Designing a minibinder against a DUF3052 protein

The starting design was a helical minibinder of 73 residues that rested mainly through its second helix on a DUF3052 domain-containing protein from a Candidatus Saccharibacteria bacterium.

Target: MARYSDKSLVNKLGLKTDMTSMFLHAPDEYYEALGIPVQLSDVKQYEFMHAFFTDKSRMAKEAPILVRNLADKGMLWISWPKKSAQKIVPSDITEQDLRDIFLPLGVVDIKVCAVTDVWSGLKFTWRKK

Starting binder: MSEIEEIAEAALKHHSRSEVFTALFLIRNILEDPAVARAISDEEREIIRELIELAKELGLEDEYSRVADRLDQ

In silico complex, binder last:
């Protein structure tokens, strides 16, 4: 029996086709699950960003760049491998590592979800006053 | 090996649109500081040019334009 989700990934993530969007290090399975053509935007501020990491050190280096390019009301999704998938996609990242790295940059986590069978996602937005 | 060289070499090995796009995005952000852009080495400049040629082959002309601008000053 084929298994599928009733709820589209685009709806879970809040991605709309009219958003300026950036996808970094995204695996092929993510693009397949989105079910829409990827359009790469060259703008300074993004309304939607989704980055995938397996290496904590790389995530820490790139996080300031990602946040610096996040629009005022933008959504920043960060994904890392689920613990159940780490035999397939090895990683040294935990959910707390995301908070430790990103919260000091002025964003806050507001939502967690499964992005695919392999990848978890944590949604950040700019911290409000 | 420098940060720019590491980023570019990873993308050049895999030849995927997403990896080349990510490399261009990251290098663009590194080069936004004019002092950094003026101080890049000949080696860094050469590997960025290689990455730009790959981007052309992959249809990423818009994405690399800002990187090319930073190289030319």
């Amino acid at each position: 029996m084929a298994r599928y989700s009733d709820k589209s990934l685009v709806n879970k993530l809040g991605l709309k086709t009219d958003m300026t969007s950036m996808f970094l290090h995204a695996p092929d399975e993510y693009y397949e699950a989105l079910g829409i053509p990827v359009q790469l935007s060259d703008v300074k501020q993004y309304e939607f960003m989704h980055a995938f990491f397996t290496d904590k050190s790389r995530m820490a280096k790139e996080a300031p760049i990602l946040v610096r390019n996040l629009a005022d009301k933008g959504m920043l999704w960060i994904s890392w491998p689920k613990k159940s998938a780490q035999k397939i996609v090895p990683s040294d990242i935990t959910e707390q590592d995301l908070r430790d790295i990103f919260l000091p940059l002025g964003v806050v986590d507001i939502k967690v979800c499964a992005v695919t069978d392999v990848w978890s996602g944590l949604k950040f937005t700019w911290r409000k006053k | 090996m420098s940060e720019i060289e590491e980023i570019a070499e990873a993308a050049l090995k895999h030849h995927s649109r997403s990896e080349v796009f990510t490399a261009l995005f990251l290098i663009r952000n590194i080069l936004e500081d004019p002092a950094v852009a003026r101080a890049i080495s000949d080696e860094e400049r050469e590997i960025i040019r290689e990455l730009i040629e790959l981007a052309k082959e992959l249809g990423l002309e818009d994405e690399y334009s800002r990187v090319a601008d930073r190289l030319d000053q």

The binder's F21, T22, F25 and L26 covered a largely hydrophobic surface that included the target's M22, L24, L40, Y46 and I65. Beside them, binder N29 hydrogen-bonded to target N69, while binder R28 and R66 formed salt bridges with D42 in a target loop. All structures and binding changes here were computed rather than measured, with outcomes reflecting how a predictive model rated each variant's interface.

1. The first variant was R28→I + L60→Q. The binder's R28 had paired with target D42 and hydrogen-bonded to the backbone of target V43, while L60 had no lasting contact. Predicted affinity stayed about the same, and the starting sequence remained the working design. Neither new residue engaged the target, but polar contacts appeared elsewhere, including a salt bridge from binder E6 to target K61, and may have offset the loss.

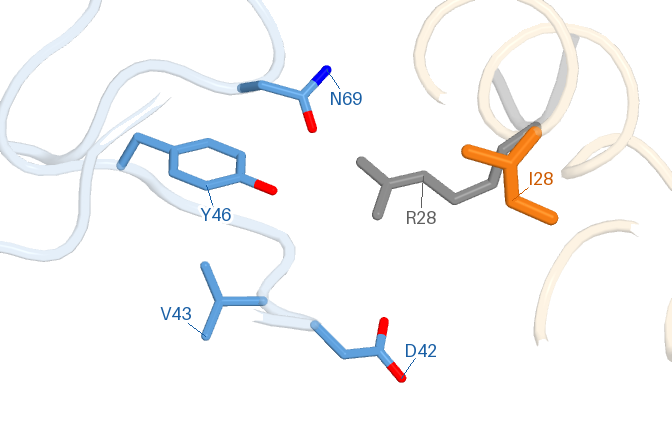
R28→I near target D42, V43, Y46 and N69, with the old side chain gray, the new one orange and target residues blue. Throughout, dashed lines are the polar contacts of just the one model drawn; the text follows the consensus of the predictions, so the two can differ.

2. F21→H replaced a second-helix ring that lay against the target's M22, L40 and S41. The change was computed to be neutral and was not kept. Histidine still met M22 and L40, suggesting that a more polar ring could do much the same job.

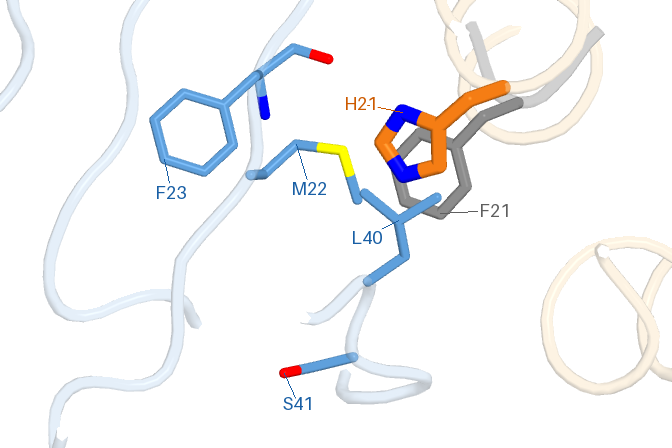
F21→H beside target M22, F23, L40 and S41.

3. Next came L26→T + E63→L. The binder's L26 had nestled against E62 and I65 on a target helix, and E63, in its fifth helix, only grazed target D42. The pair was predicted to weaken binding greatly and was dropped. The model could no longer place the binder reliably, so there were no new contacts to read. One possibility is that threonine, short, polar and less suited to a helix, could not stand in for leucine.

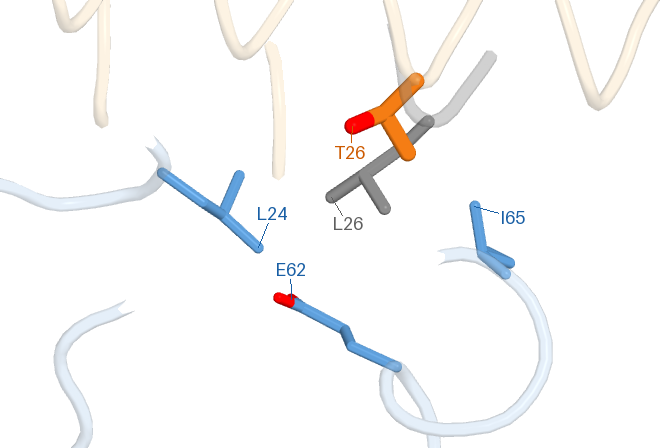
L26→T with target L24, E62 and I65.

4. E63→L was then tried alone, again replacing the glutamate at the fringe of target D42. It was neither superior nor inferior by the score, and the working design stood. The leucine leaned on D42 to no evident benefit, which pointed to L26→T as the main source of the previous loss.

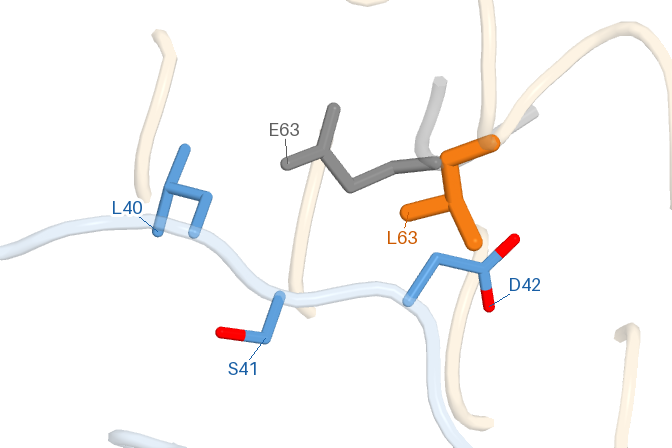
E63→L next to target L40, S41 and D42.

5. D62→K reversed the charge of a neighboring binder residue that also just brushed target D42. Predicted affinity hardly moved, and the change was set aside. Lysine reached the aspartate but formed no salt bridge, perhaps explaining why opposite charges brought no gain.

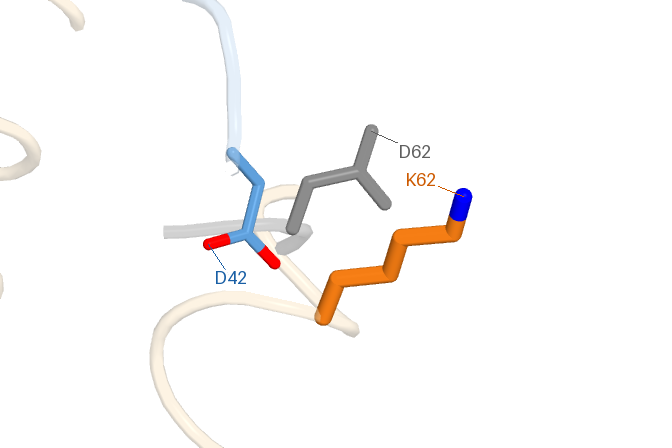
D62→K and target D42.

6. S18→Q lengthened a side chain early in the second helix, where serine had made only glancing contact with target Y31. This was predicted to strengthen binding, and it entered the working design. Glutamine hydrogen-bonded to the backbone of F23 in a target strand and also lay against Y31. Its extra reach probably let it find a polar partner that serine missed.

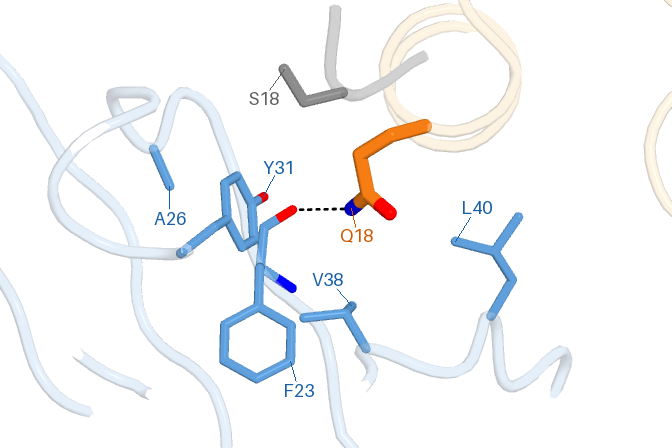
S18→Q among target F23, A26, Y31, V38 and L40.

7. A10→E + H14→K altered two positions on the binder's first helix, neither in regular contact with the target. Predicted affinity increased, and both changes were carried forward. E10 formed a salt bridge with target R58, while K14 had no persistent partner. The new charge pair is the likelier explanation, although the changes were not tested separately.

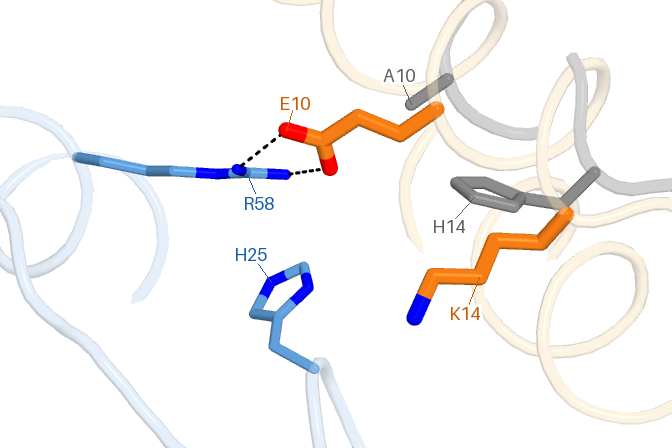
A10→E + H14→K, with target H25 and R58.

8. In Q18→W + F21→T, one side chain grew and another shrank. Q18 had been touching target Y31 and bonding to the target's F23 backbone, and F21 now spanned target M22, L40, S41 and D42. The combination was computed to be unfavorable and was discarded. Tryptophan lay against target F23, Y31 and V38 without the hydrogen bond, and threonine retained only L40. Losing either the bond or the ring's broad coverage could have been responsible.

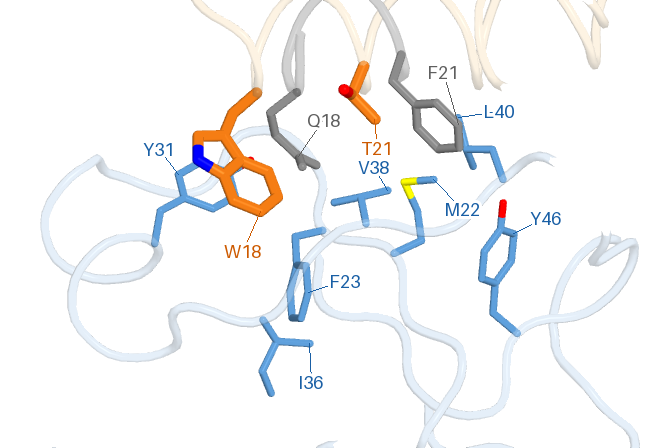
Q18→W + F21→T amid target M22, F23, Y31, V38 and L40.

9. D72→N removed a charge near the binder's C terminus, which made no sustained contact with the target. The computed effect was negligible, so aspartate stayed. Asparagine found no partner either, as one might expect away from the interface.

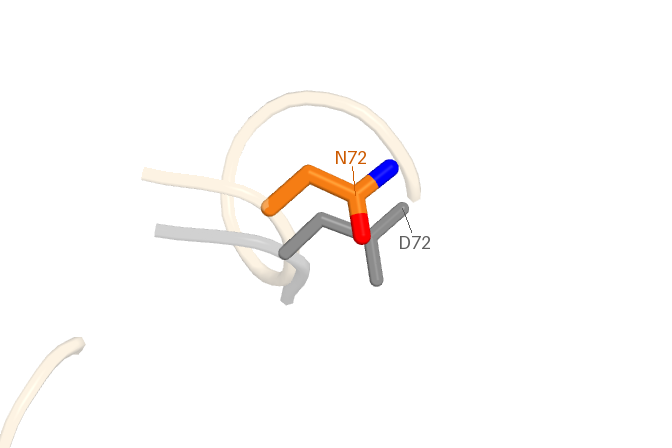
D72→N, with no target residue close enough to be drawn.

10. F21→H returned in the current working design, where phenylalanine covered target M22, L40, S41 and D42. Predicted binding was essentially unchanged, and phenylalanine was retained. Histidine held on to M22 and L40 and hydrogen-bonded to the S41 backbone, apparently trading some surface contact for a polar one of similar worth.

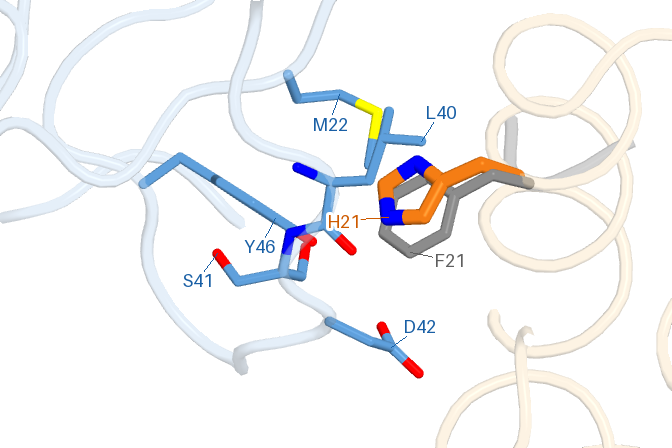
F21→H with target M22, L40, S41, D42 and Y46.

11. E10→W + L26→M replaced the binder's salt-bridge partner for target R58 and the leucine resting on target L24, E62 and I65. The variant was inferior by the score and went no further. Methionine kept the same neighbors, whereas tryptophan had no stable hold on the target. The missing salt bridge is the most visible cause, though a poorer fit by the flexible methionine cannot be excluded.

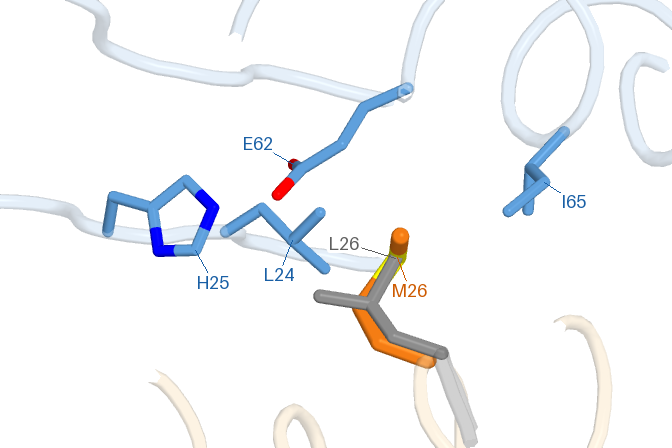
L26→M against target L24, H25, E62 and I65.

12. E6→Y + E10→R + F25→H spanned two binder helices. E6 had no consistent partner, E10 paired with target R58, and F25 sat among target M22, L24, Y46, I65 and N69. Predicted affinity decreased sharply, and none of the changes survived. No dependable binding arrangement emerged. Arginine would have faced a like charge in R58, and histidine would have put a polar ring in a mostly hydrophobic site, but their shares of the loss could not be separated.

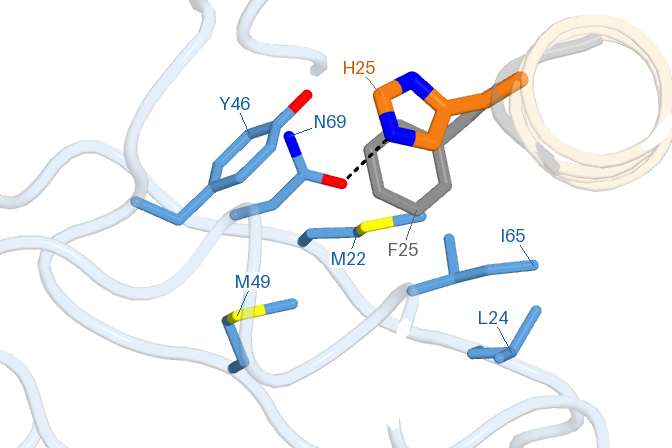
F25→H surrounded by target M22, L24, Y46, M49, I65 and N69.

13. E19→S + I30→P changed two second-helix residues that only skimmed the target, at A26 and I65 respectively. This was computed to be strongly unfavorable, leaving the working design as it was. Neither replacement maintained contact, and binder N29 lost a backbone hydrogen bond to target R68. Proline lacks the amide hydrogen that a helix needs, so it may have distorted this stretch of the binding helix.

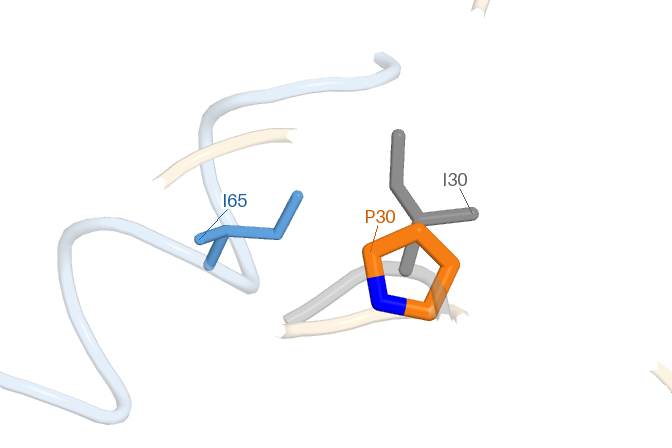
I30→P near target I65.

14. I7→T + T22→G made two binder side chains smaller. I7 had been at the edge of target R58, and T22 had rested on target L24. Together they were predicted to strengthen binding and were adopted. T7 hydrogen-bonded to R58, while G22 lightly touched target M22, F23 and L24. The first helix also rearranged its contacts: E3 moved from target K61 to E62, E6 met R58, and K14 formed a salt bridge with target D28. Either the new hydrogen bond or the room left by glycine may have helped the binder settle.

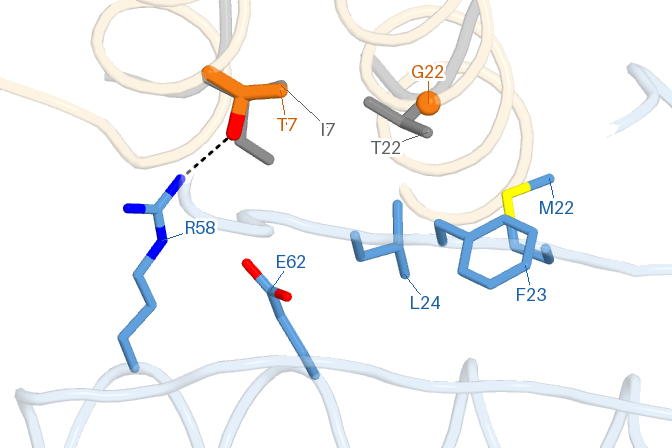
I7→T + T22→G, with target M22, F23, L24, R58 and E62.

15. E6→Q + D62→K + E63→A removed three acidic groups from the binder. E6 had by now formed a salt bridge with target R58, while D62 and E63 sat close to the like-charged target D42. The variant was superior by the score and became the working design. Q6 still lay against R58, K62 touched D42, and the A63 backbone hydrogen-bonded to D42. Relief of repulsion is plausible, but D62→K and E63→L had each been neutral alone, so any such benefit may have required removing both acids or depended on the intervening changes.

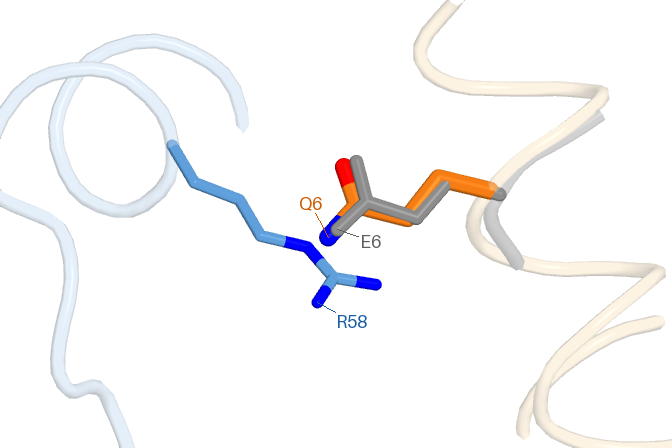
E6→Q beside target R58.

16. L26→W + R66→Y introduced two aromatic side chains. The binder's L26 had been touching target L24 and E62, and its R66 had been paired with target D42. The prediction was for much weaker binding, and both changes were rejected. W26 met target E62 and I65, Y66 lost hold of the target, and the binder shifted. New salt bridges, from binder R28 to target D42 and binder D33 to target R68, accompanied the loss of binder E3's contacts. Tryptophan may have been too bulky, though losing the arginine could also have mattered.

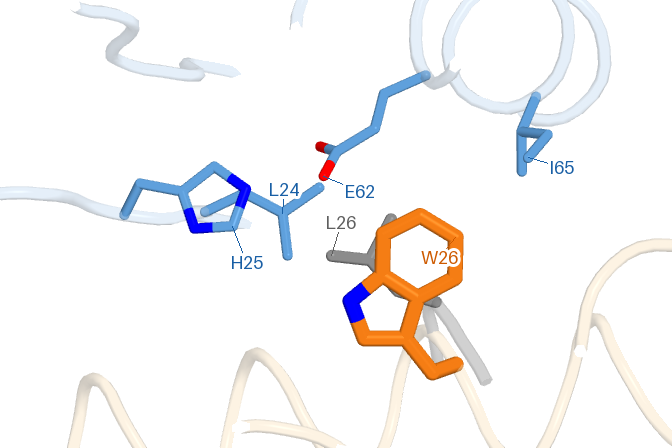
L26→W with target L24, H25, E62 and I65.

17. E3→L + H15→R + F21→H + I47→V combined four changes. The binder's E3 had paired with target R58 but also pressed against the like-charged target E62. F21 covered target M22, L40, S41 and D42, while H15 and I47 had no enduring contacts. Predicted affinity increased, and all four were kept. L3 lay against R58 and E62, and H21 hydrogen-bonded to D42 and the S41 backbone. R15 and V47 remained unengaged, and binder A63 and R66 lost their respective hydrogen bond and salt bridge to D42. Since F21→H had twice been neutral, easing repulsion at position 3 is an attractive explanation, though no variant isolated it.

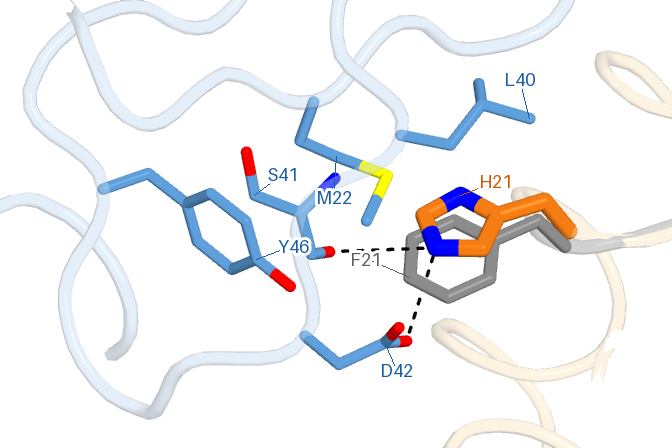
F21→H alongside target M22, L40, S41, D42 and Y46.

That last variant was the best overall, with a confidently modelled interface and predicted binding far stronger than at the start.

Final binder: MSLIEQTAEEALKKRSRQEVHGALFLIRNILEDPAVARAISDEEREVIRELIELAKELGLEKAYSRVADRLDQ

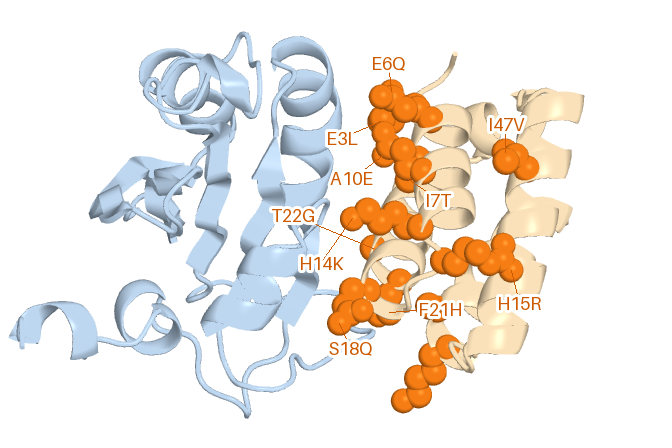
The whole final complex, with the target pale blue, the binder pale orange and side chains that differ from the start as orange spheres.

The predictions favor a hydrophobic center on the binder's second helix: phenylalanine at 25 against target M22, L24, Y46, M49 and I65, and leucine at 26 against target L24, E62 and I65. Position 21 accepts a phenylalanine or histidine ring, and 22 can be as small as glycine. Glutamine is favored at 18, near target F23 and Y31, although its backbone hydrogen bond was absent from the final model. At the helix's far end, binder N29 and E32 supply polar partners for target N69 and R68.

Around this center, the predictions favor complementary charges, with glutamate at binder position 10 for target R58 and lysine at 14 for target D28. The best design also carried leucine at 3 beside target E62, and faced target D42 with K62, A63 and R66, leaving no acid at those positions. Most of these preferences came from combined changes, so their individual weights remain uncertain.

The predictions argue against threonine at binder position 26 and, less cleanly, against tryptophan there, proline within the binding helix, histidine at 25, a small side chain at 21, or giving up the glutamate that meets target R58.